The target is a carrier domain-containing protein from Paenibacillus, possibly just one domain of it. The binder, a nanobody, sits on a mostly helical site where hydrophobic side chains lie among acidic ones.

Target: MDESAVKETVIRSLEDVLEKKIPSIEECNLINEGLDSFKLLNLLVLLEEELNFEFEDHDLAPENFTTLAAFMNMLSKYNVDTS

Starting nanobody: EVQLQASGGGLVQAGGSLRLSCAASGRLPPYAIFAWFRQAPGKEREFVTAILLIVDFTSYTDSVKGRFTISRDNAKNTVYLEMNSLKPEDTAVYYCATMEVVREQGGKLEVSEEYWGQGTQVTVSS

Predicted structure:
């Protein structure tokens, strides 16, 4: 599984739930870009389907969703699959 | 089925504090969101704050940021709204709500059911 492909999927999913392109997505604070409790729920469910895995409760901490880097670090534990 | 009991409203002077509670009975879904809304006389109901329980991820409308805090007590299936630095414009009936969602084909979520508590009146005098 290619980490770059996972990252592209995450970025696409973020832009989908936020309903906009985010040119600064590598550096931005996702909350400042509009991520809220409802959009985060939508994102989690979408990614479980797209990457064919289930999040474990202990990994779901709010700080993991403030930046793309934190999110990708949390995902690295799961060996997810984009195909 | 989920039933919600909101309590803790009352009359308080401007600058004061109140704590609202929303107790849930029944089984909560794994992806539960609890939210507080308020409705002032002559106005439409507006979003105040929400928490996505599984993440403890909180969201606030701009007018209450820094003054209101949503939190939960896992042991009691209860969500709280701590309101500090209250202003007369915070006067409203406050409602708690929880939402169940289902996954549609294609991964998008749709609200399948909304559960609302009865409101609790908050009055802030000057």
């Amino acid at each position: 599984m290619d980490e770059s492909a996972v990252k592209e999927t995450v970025i696409r999913s973020l832009e989908d739930v936020l309903e906009k392109k985010i040119p600064s997505i590598e550096e931005c604070n996702l909350i400042n870009e509009g991520l809220d409790s409802f959009k985060l729920l939508n994102l989690l469910v979408l990614l479980e389907e797209e990457l064919n895995f289930e999040f474990e409760d202990h990994d779901l901490a709010p700080e993991n969703f403030t930046t793309l880097a934190a999110f990708m670090n949390m995902l690295s534990k799961y060996n997810v699959d984009t195909s | 089925e989920v039933q919600l009991q909101a309590s803790g409203g009352g009359l308080v002077q401007a600058g004061g504090s109140l704590r609202l509670s929303c107790a849930a009975s029944g089984r909560l879904p794994p992806y539960a969101i609890f939210a507080w809304f308020r409705q002032a006389p002559g106005k439409e109901r507006e979003f105040v704050t929400a928490i996505l329980l599984i993440v403890d991820f909180t969201s606030y409308t701009d007018s209450v940021k820094g003054r209101f805090t949503i939190s939960r007590d896992n042991a009691k299936n209860t969500v709280y709204l701590e309101m500090n630095s209250l202003k007369p414009e915070d006067t409203a009936v406050y409602y708690c709500a929880t939402m169940e969602v289902v996954r549609e084909q294609g991964g998008k979520l749709e609200v399948s059911e909304e559960y609302w508590g009865q409101g609790t009146q908050v009055t802030v005098s000057s």

All structures and effects here come from computer prediction, with no binding measured. Numbering is sequential along each chain, rather than by an antibody scheme. Substitutions are in the binder, and three-letter names denote target residues unless marked as the binder's. Each candidate is built from, and compared with, the best design so far.

Serine 59 in CDR2 touches Asp36 and hydrogen-bonds to Ser37, while glycine 106 in CDR3 has no steady contact. What happens to binding with serine 59 to arginine and glycine 106 to histidine?

Prediction: Binding probably deteriorates. Arginine forms a salt bridge with Asp36 but sits near the like-charged Lys39. The Ser37 hydrogen bonds vanish, which may outweigh the new bridge.

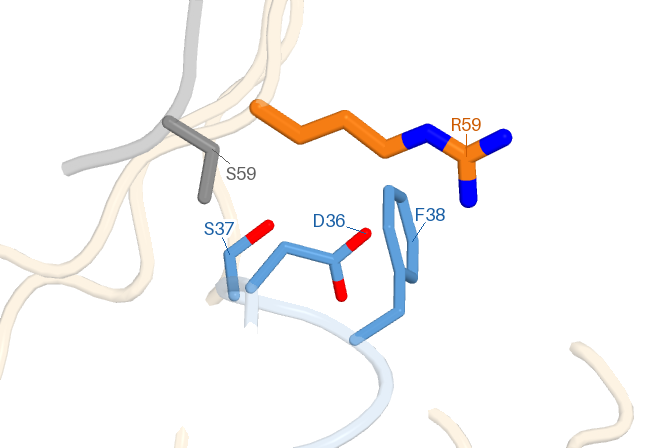
Serine 59 to arginine beside Asp36, Ser37 and Phe38, with the old side chain gray, the new orange and target residues blue. Dashes in these pictures mark polar contacts in a single prediction; the description keeps to bonds found in a majority of the models.

Alanine 50 rests on Phe38 and arginine 103 on Val45. Are alanine 50 to valine, arginine 103 to asparagine and glycine 106 to tyrosine harmful or helpful?

Prediction: Very harmful. No reliable complex emerges, so the cause is unclear.

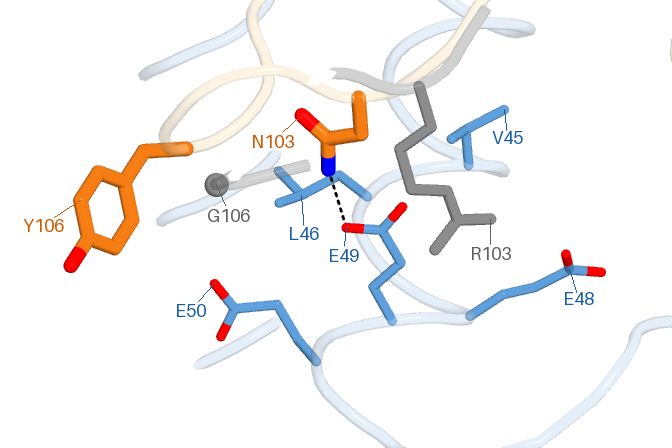
Arginine 103 to asparagine and glycine 106 to tyrosine, with Val45, Glu48 and Glu49.

In CDR3, methionine 99 meets Phe38, glutamine 105 has no steady partner and glycine 107 grazes Asn42. Are methionine 99 to phenylalanine, glutamine 105 to glutamate and glycine 107 to leucine favourable?

Prediction: About neutral, so they are not kept. Phenylalanine seems simply to take over the Phe38 contact, which the binder's Ala50 loses.

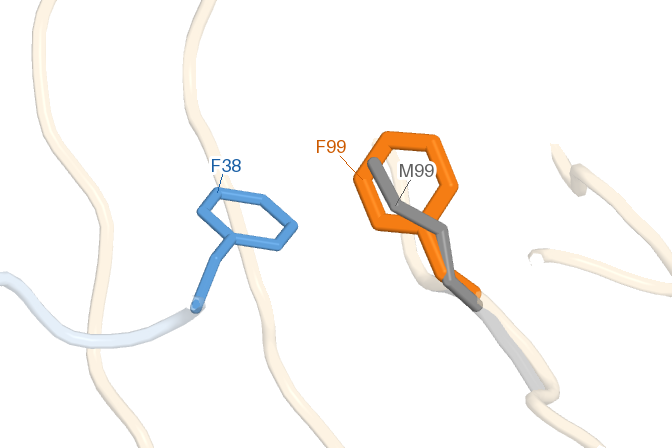
Methionine 99 to phenylalanine beside Phe38.

Isoleucine 33 in CDR1 lies against Phe38 and Leu41, while alanine 32 and serine 112 lack steady contacts. Gain, loss or no change from alanine 32 to threonine, isoleucine 33 to valine and serine 112 to leucine?

Prediction: Gain, and all three carry forward. Valine also reaches Ser37, leucine brushes Leu41 and Asn42, and the binder's Tyr31 and Phe47 pick up Leu44 and Phe38, respectively. Closer packing may explain it, though no single substitution can be credited.

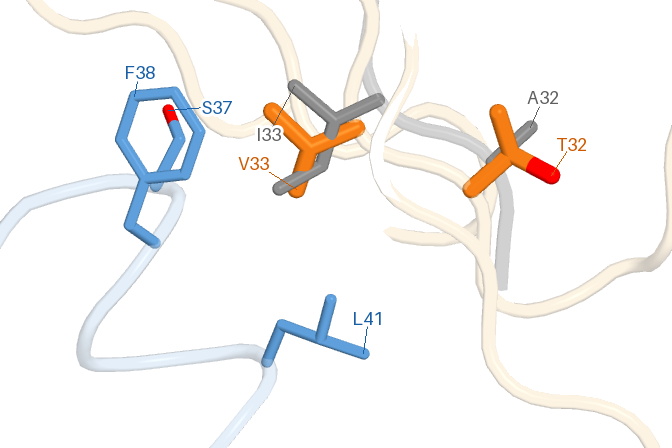
Isoleucine 33 to valine and alanine 32 to threonine, with Ser37, Phe38 and Leu41.

Tyrosine 31 covers Leu41, Leu44 and Val45 and hydrogen-bonds to Glu48. Valine 55 nestles among Leu40, Leu60, Ala61, Pro62 and Phe65, and arginine 103 now pairs with Glu54. How does binding respond to tyrosine 31 to glutamate, valine 55 to isoleucine and arginine 103 to isoleucine?

Prediction: It probably deteriorates sharply, with no dependable pose. Adding negative charge and removing positive charge plausibly suits this acidic edge poorly.

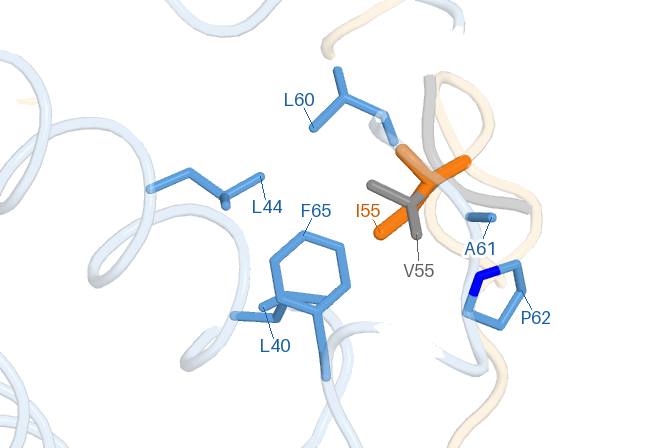
Valine 55 to isoleucine among Leu40, Leu60, Pro62 and Phe65.

Phenylalanine 57 spans Ile31, Leu35, Asp36, Ser37, Leu40 and Pro62, and valine 101 touches Leu41 and Val45. Do valine 55 to isoleucine, phenylalanine 57 to serine and valine 101 to phenylalanine harm or help?

Prediction: They harm greatly, leaving the binder's placement uncertain. A likely contributor is that serine cannot cover the ring's broad hydrophobic footprint.

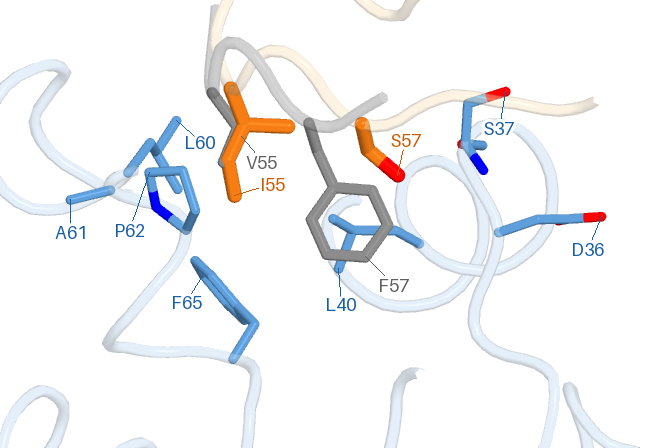
Valine 55 to isoleucine and phenylalanine 57 to serine, near Ser37, Leu40 and Pro62.

Alanine 35 only skims Phe38, and aspartate 56 skims Pro62. Would alanine 35 to proline and aspartate 56 to glycine be favourable?

Prediction: No, strongly unfavourable. Neither new residue holds a contact, and the binder's Val33 leaves Ser37 and Leu41, although new hydrogen bonds form elsewhere. Proline restricts a backbone and glycine loosens it, so the loops may be reshaped.

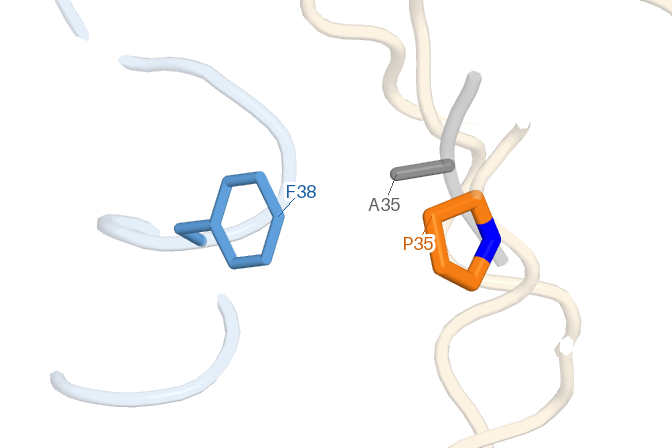
Alanine 35 to proline near Phe38.

Valine 33 sits against Ser37, Phe38 and Leu41, and valine 101 against Leu41 and Val45. Gain, loss or no change from valine 33 to tyrosine and valine 101 to tyrosine?

Prediction: A large loss. The binder's Tyr33 adds a hydrogen bond to the Ser37 backbone, but position 101 loses Val45, and the binder's Tyr31 loses Leu44, Val45 and its Glu48 bond. The added bulk probably displaces that neighbour.

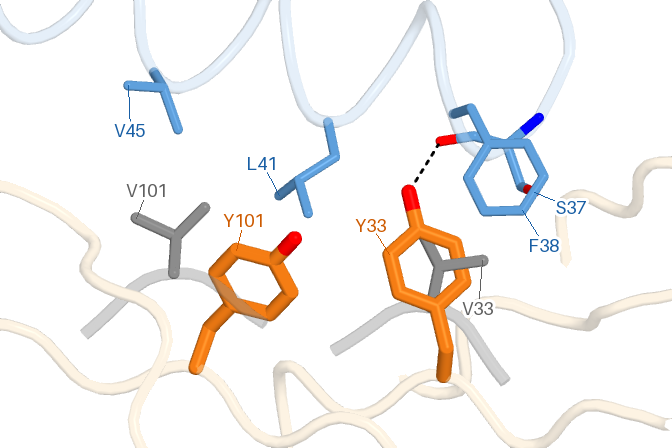
Valine 33 to tyrosine and valine 101 to tyrosine, with Phe38, Leu41 and Val45.

Leucine 52 contacts Ser37, Leu40 and Leu41, close to valine 55 in its hollow. What follows from leucine 52 to arginine and valine 55 to methionine?

Prediction: Binding probably falls steeply, and no convincing complex forms. Burying a charge against leucines is likely costly.

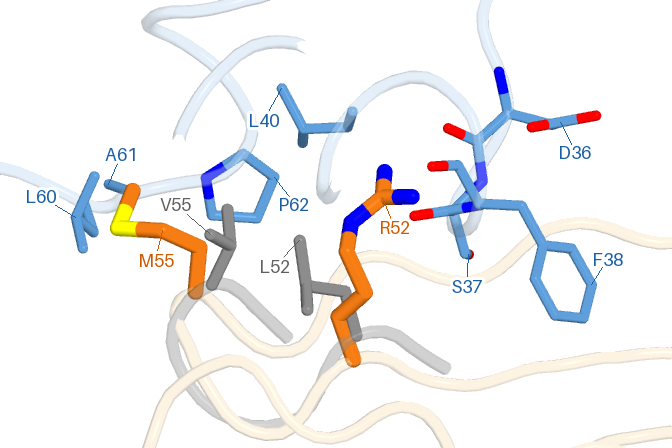
Leucine 52 to arginine and valine 55 to methionine, laid onto the earlier pose near Ser37, Leu40 and Leu60.

Tyrosine 31 reaches from Leu41 to Glu48, while aspartate 56 is marginal to Pro62. Are tyrosine 31 to histidine and aspartate 56 to leucine harmful or helpful?

Prediction: Very harmful. Histidine retains only Leu41, and leucine finds nothing new. The smaller, more polar ring apparently cannot both cover the helix and reach Glu48.

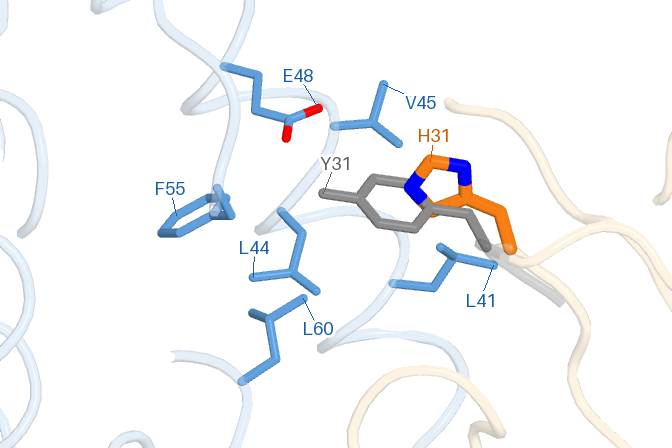
Tyrosine 31 to histidine, with Leu41, Leu44, Val45 and Glu48.

Leucine 52 and serine 59 both meet Ser37, through packing and hydrogen bonds respectively. Are leucine 52 to isoleucine and serine 59 to histidine favourable?

Prediction: No, markedly unfavourable, without a trustworthy pose. This second replacement of serine 59 suggests its small hydroxyl matters, though isoleucine's different branching could also contribute.

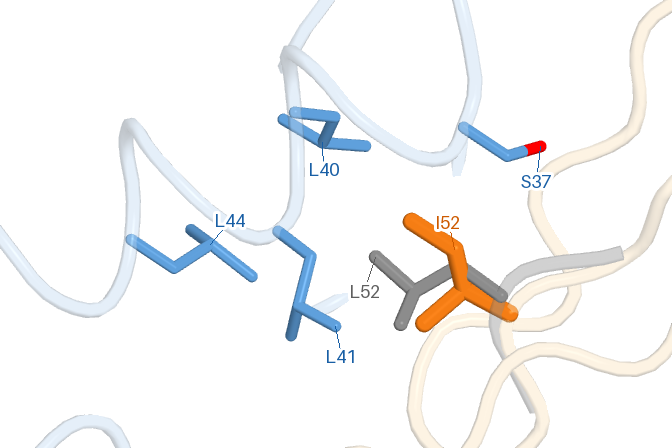
Leucine 52 to isoleucine beside Ser37, Leu40 and Leu41.

Isoleucine 51 and threonine 58 lightly touch Ser37, and leucine 52 covers Leu40 and Leu41. Gain, loss or no change from isoleucine 51 to leucine, leucine 52 to aspartate and threonine 58 to isoleucine?

Prediction: A heavy loss, with no settled binding position. Aspartate is short and charged, probably a poor substitute on this greasy patch.

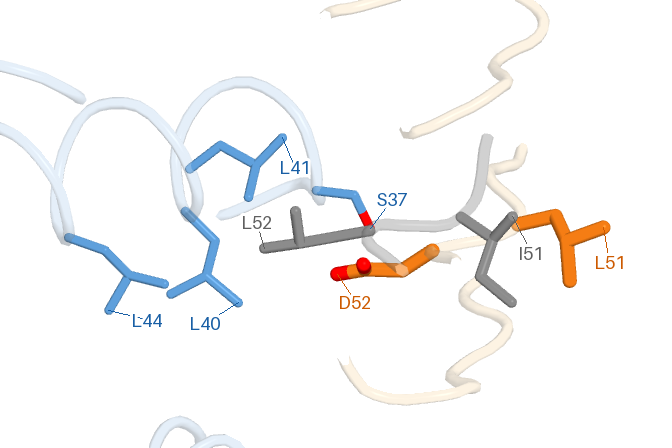
Leucine 52 to aspartate and isoleucine 51 to leucine, near Ser37, Leu40 and Leu41.

Leucine 52 packs firmly, whereas isoleucine 51 and aspartate 56 just brush Ser37 and Pro62. What happens with isoleucine 51 to leucine, leucine 52 to glycine and aspartate 56 to glutamate?

Prediction: Binding probably deteriorates greatly, and the complex is unresolved. Glycine would presumably leave a gap over Leu40 and Leu41.

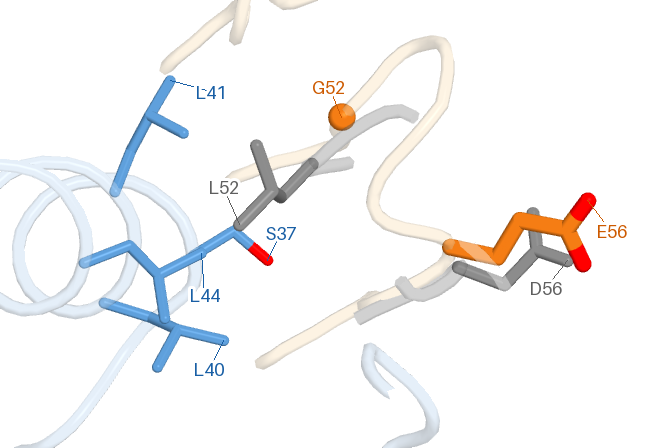
Leucine 52 to glycine and aspartate 56 to glutamate, with Ser37, Leu40 and Leu41.

Proline 30 in CDR1 has no steady partner, and methionine 99 now touches Phe38 and Leu41. Do proline 30 to arginine and methionine 99 to phenylalanine harm or help?

Prediction: They help, and both carry forward. Arginine forms a salt bridge with Asp57 and a hydrogen bond to the Phe55 backbone, while phenylalanine keeps only Phe38. Since phenylalanine 99 also appeared in a neutral candidate, arginine is the likelier contributor, though it is never tested alone.

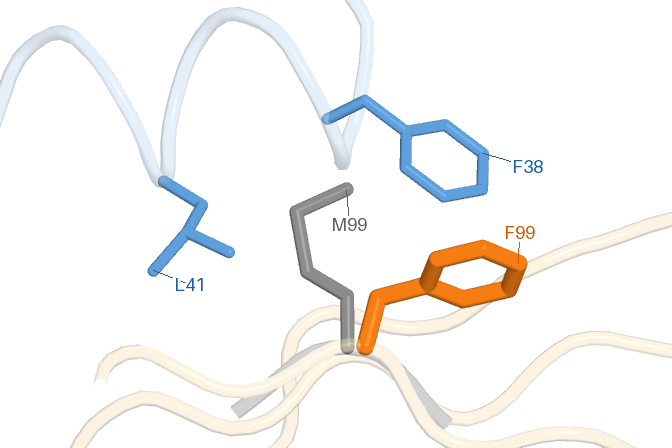
Methionine 99 to phenylalanine beside Phe38 and Leu41.

In CDR3, valine 101 contacts Leu41 and Val45, glycine 107 nothing steadily, and glutamate 110 just grazes Val45. Are valine 101 to proline, glycine 107 to arginine and glutamate 110 to tryptophan favourable?

Prediction: Yes, and all three are kept. Proline preserves its contacts, and arginine holds none. Tryptophan covers Val45 and Leu46 while its backbone hydrogen-bonds to Asn42, and the binder's Lys108 gains a salt bridge with Asp16. Together they appear to widen the interface.

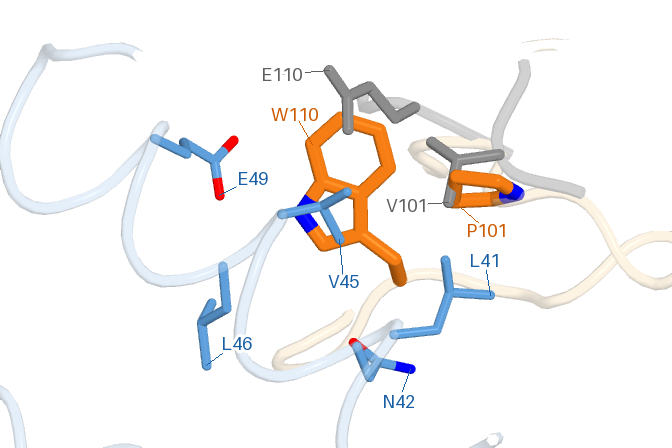
Glutamate 110 to tryptophan and valine 101 to proline near Asn42, Val45 and Leu46, with the old binder laid onto the new pose.

Leucine 52, valine 55 and phenylalanine 57 surround Leu40. Gain, loss or no change from leucine 52 to glutamine, valine 55 to isoleucine and phenylalanine 57 to serine?

Prediction: A large loss. Glutamine scarcely reaches Ser37, and serine keeps only the backbone hydrogen bond to it. Isoleucine remains well packed, so lost hydrophobic cover at 52 and 57 is the likelier cause.

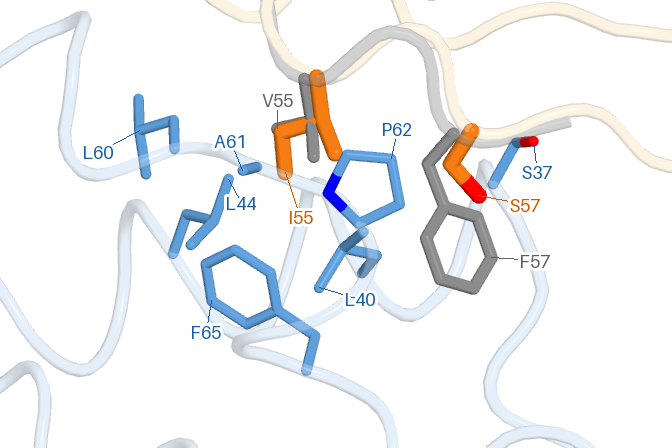
Valine 55 to isoleucine and phenylalanine 57 to serine, with Ser37, Leu40 and Pro62.

Tyrosine 31 and leucine 52 share Leu41, and isoleucine 51 skims Ser37. What becomes of binding with tyrosine 31 to isoleucine, isoleucine 51 to glycine and leucine 52 to glycine?

Prediction: It probably drops sharply. The new isoleucine reaches Leu60 but abandons Val45 and Glu48. Position 52 loses its contacts and the binder's Val55 leaves Leu40 and Ala61, suggesting a loosened CDR2.

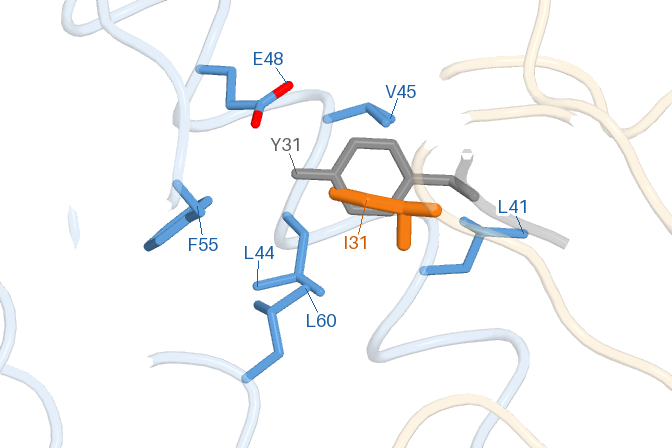
Tyrosine 31 to isoleucine, with Leu41, Leu44, Glu48 and Leu60.

Valine 33 contacts Ser37, Phe38 and Leu41, and lysine 108 pairs with Asp16. Are valine 33 to isoleucine and lysine 108 to glycine harmful or helpful?

Prediction: Roughly neutral, so they are not kept. Isoleucine touches the same residues, and the Asp16 salt bridge disappears, suggesting that the bridge is not essential.

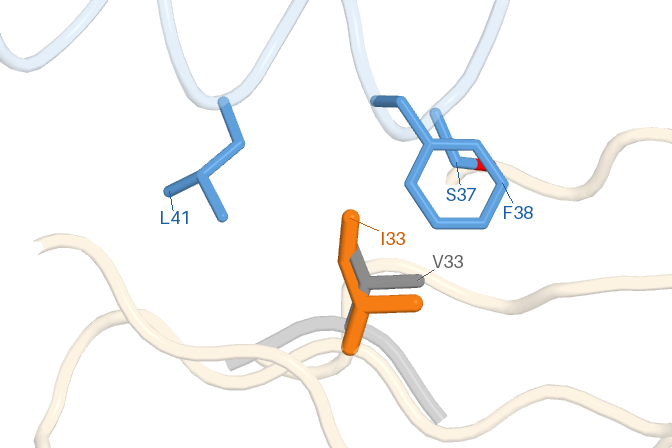
Valine 33 to isoleucine beside Ser37, Phe38 and Leu41.

The best design overall is predicted to bind far better than the start, with a confidently modelled interface. Its new residues are the binder's Arg30, Thr32, Val33, Phe99, Pro101, Arg107, Trp110 and Leu112.

Final nanobody: EVQLQASGGGLVQAGGSLRLSCAASGRLPRYTVFAWFRQAPGKEREFVTAILLIVDFTSYTDSVKGRFTISRDNAKNTVYLEMNSLKPEDTAVYYCATFEPVREQGRKLWVLEEYWGQGTQVTVSS

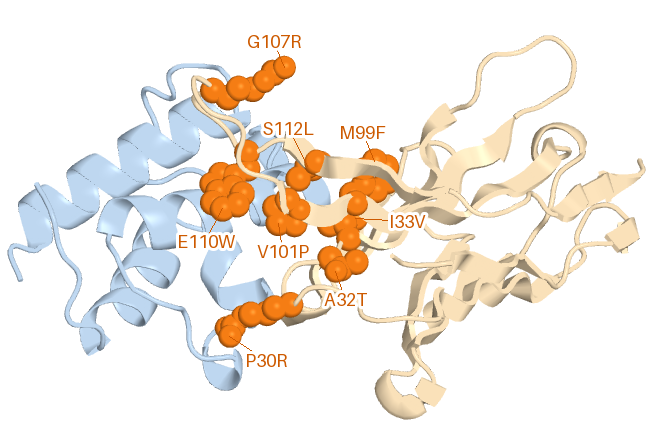
The final complex, with the target pale blue, the binder pale orange and side chains that differ from the start as orange spheres.

Against this target, the predictions favour a hydrophobic centre: leucine 52, valine 55 and phenylalanine 57 around Leu40, and tyrosine 31 lying across Leu41, Leu44 and Val45 with its hydroxyl at Glu48. Serine suits 59, where it hydrogen-bonds to Ser37. Compact side chains fit 33 and 101, and either methionine or phenylalanine serves at 99 against Phe38. At the rim, the better designs carry arginine 30 toward Asp57 and tryptophan 110 over Val45 and Leu46.

The predictions disfavour shrinking the central side chains or making them polar or charged, crowding 33, 59 or 101, and pairing proline 35 with glycine 56. Because substitutions always come in groups, each preference for a single position remains an inference.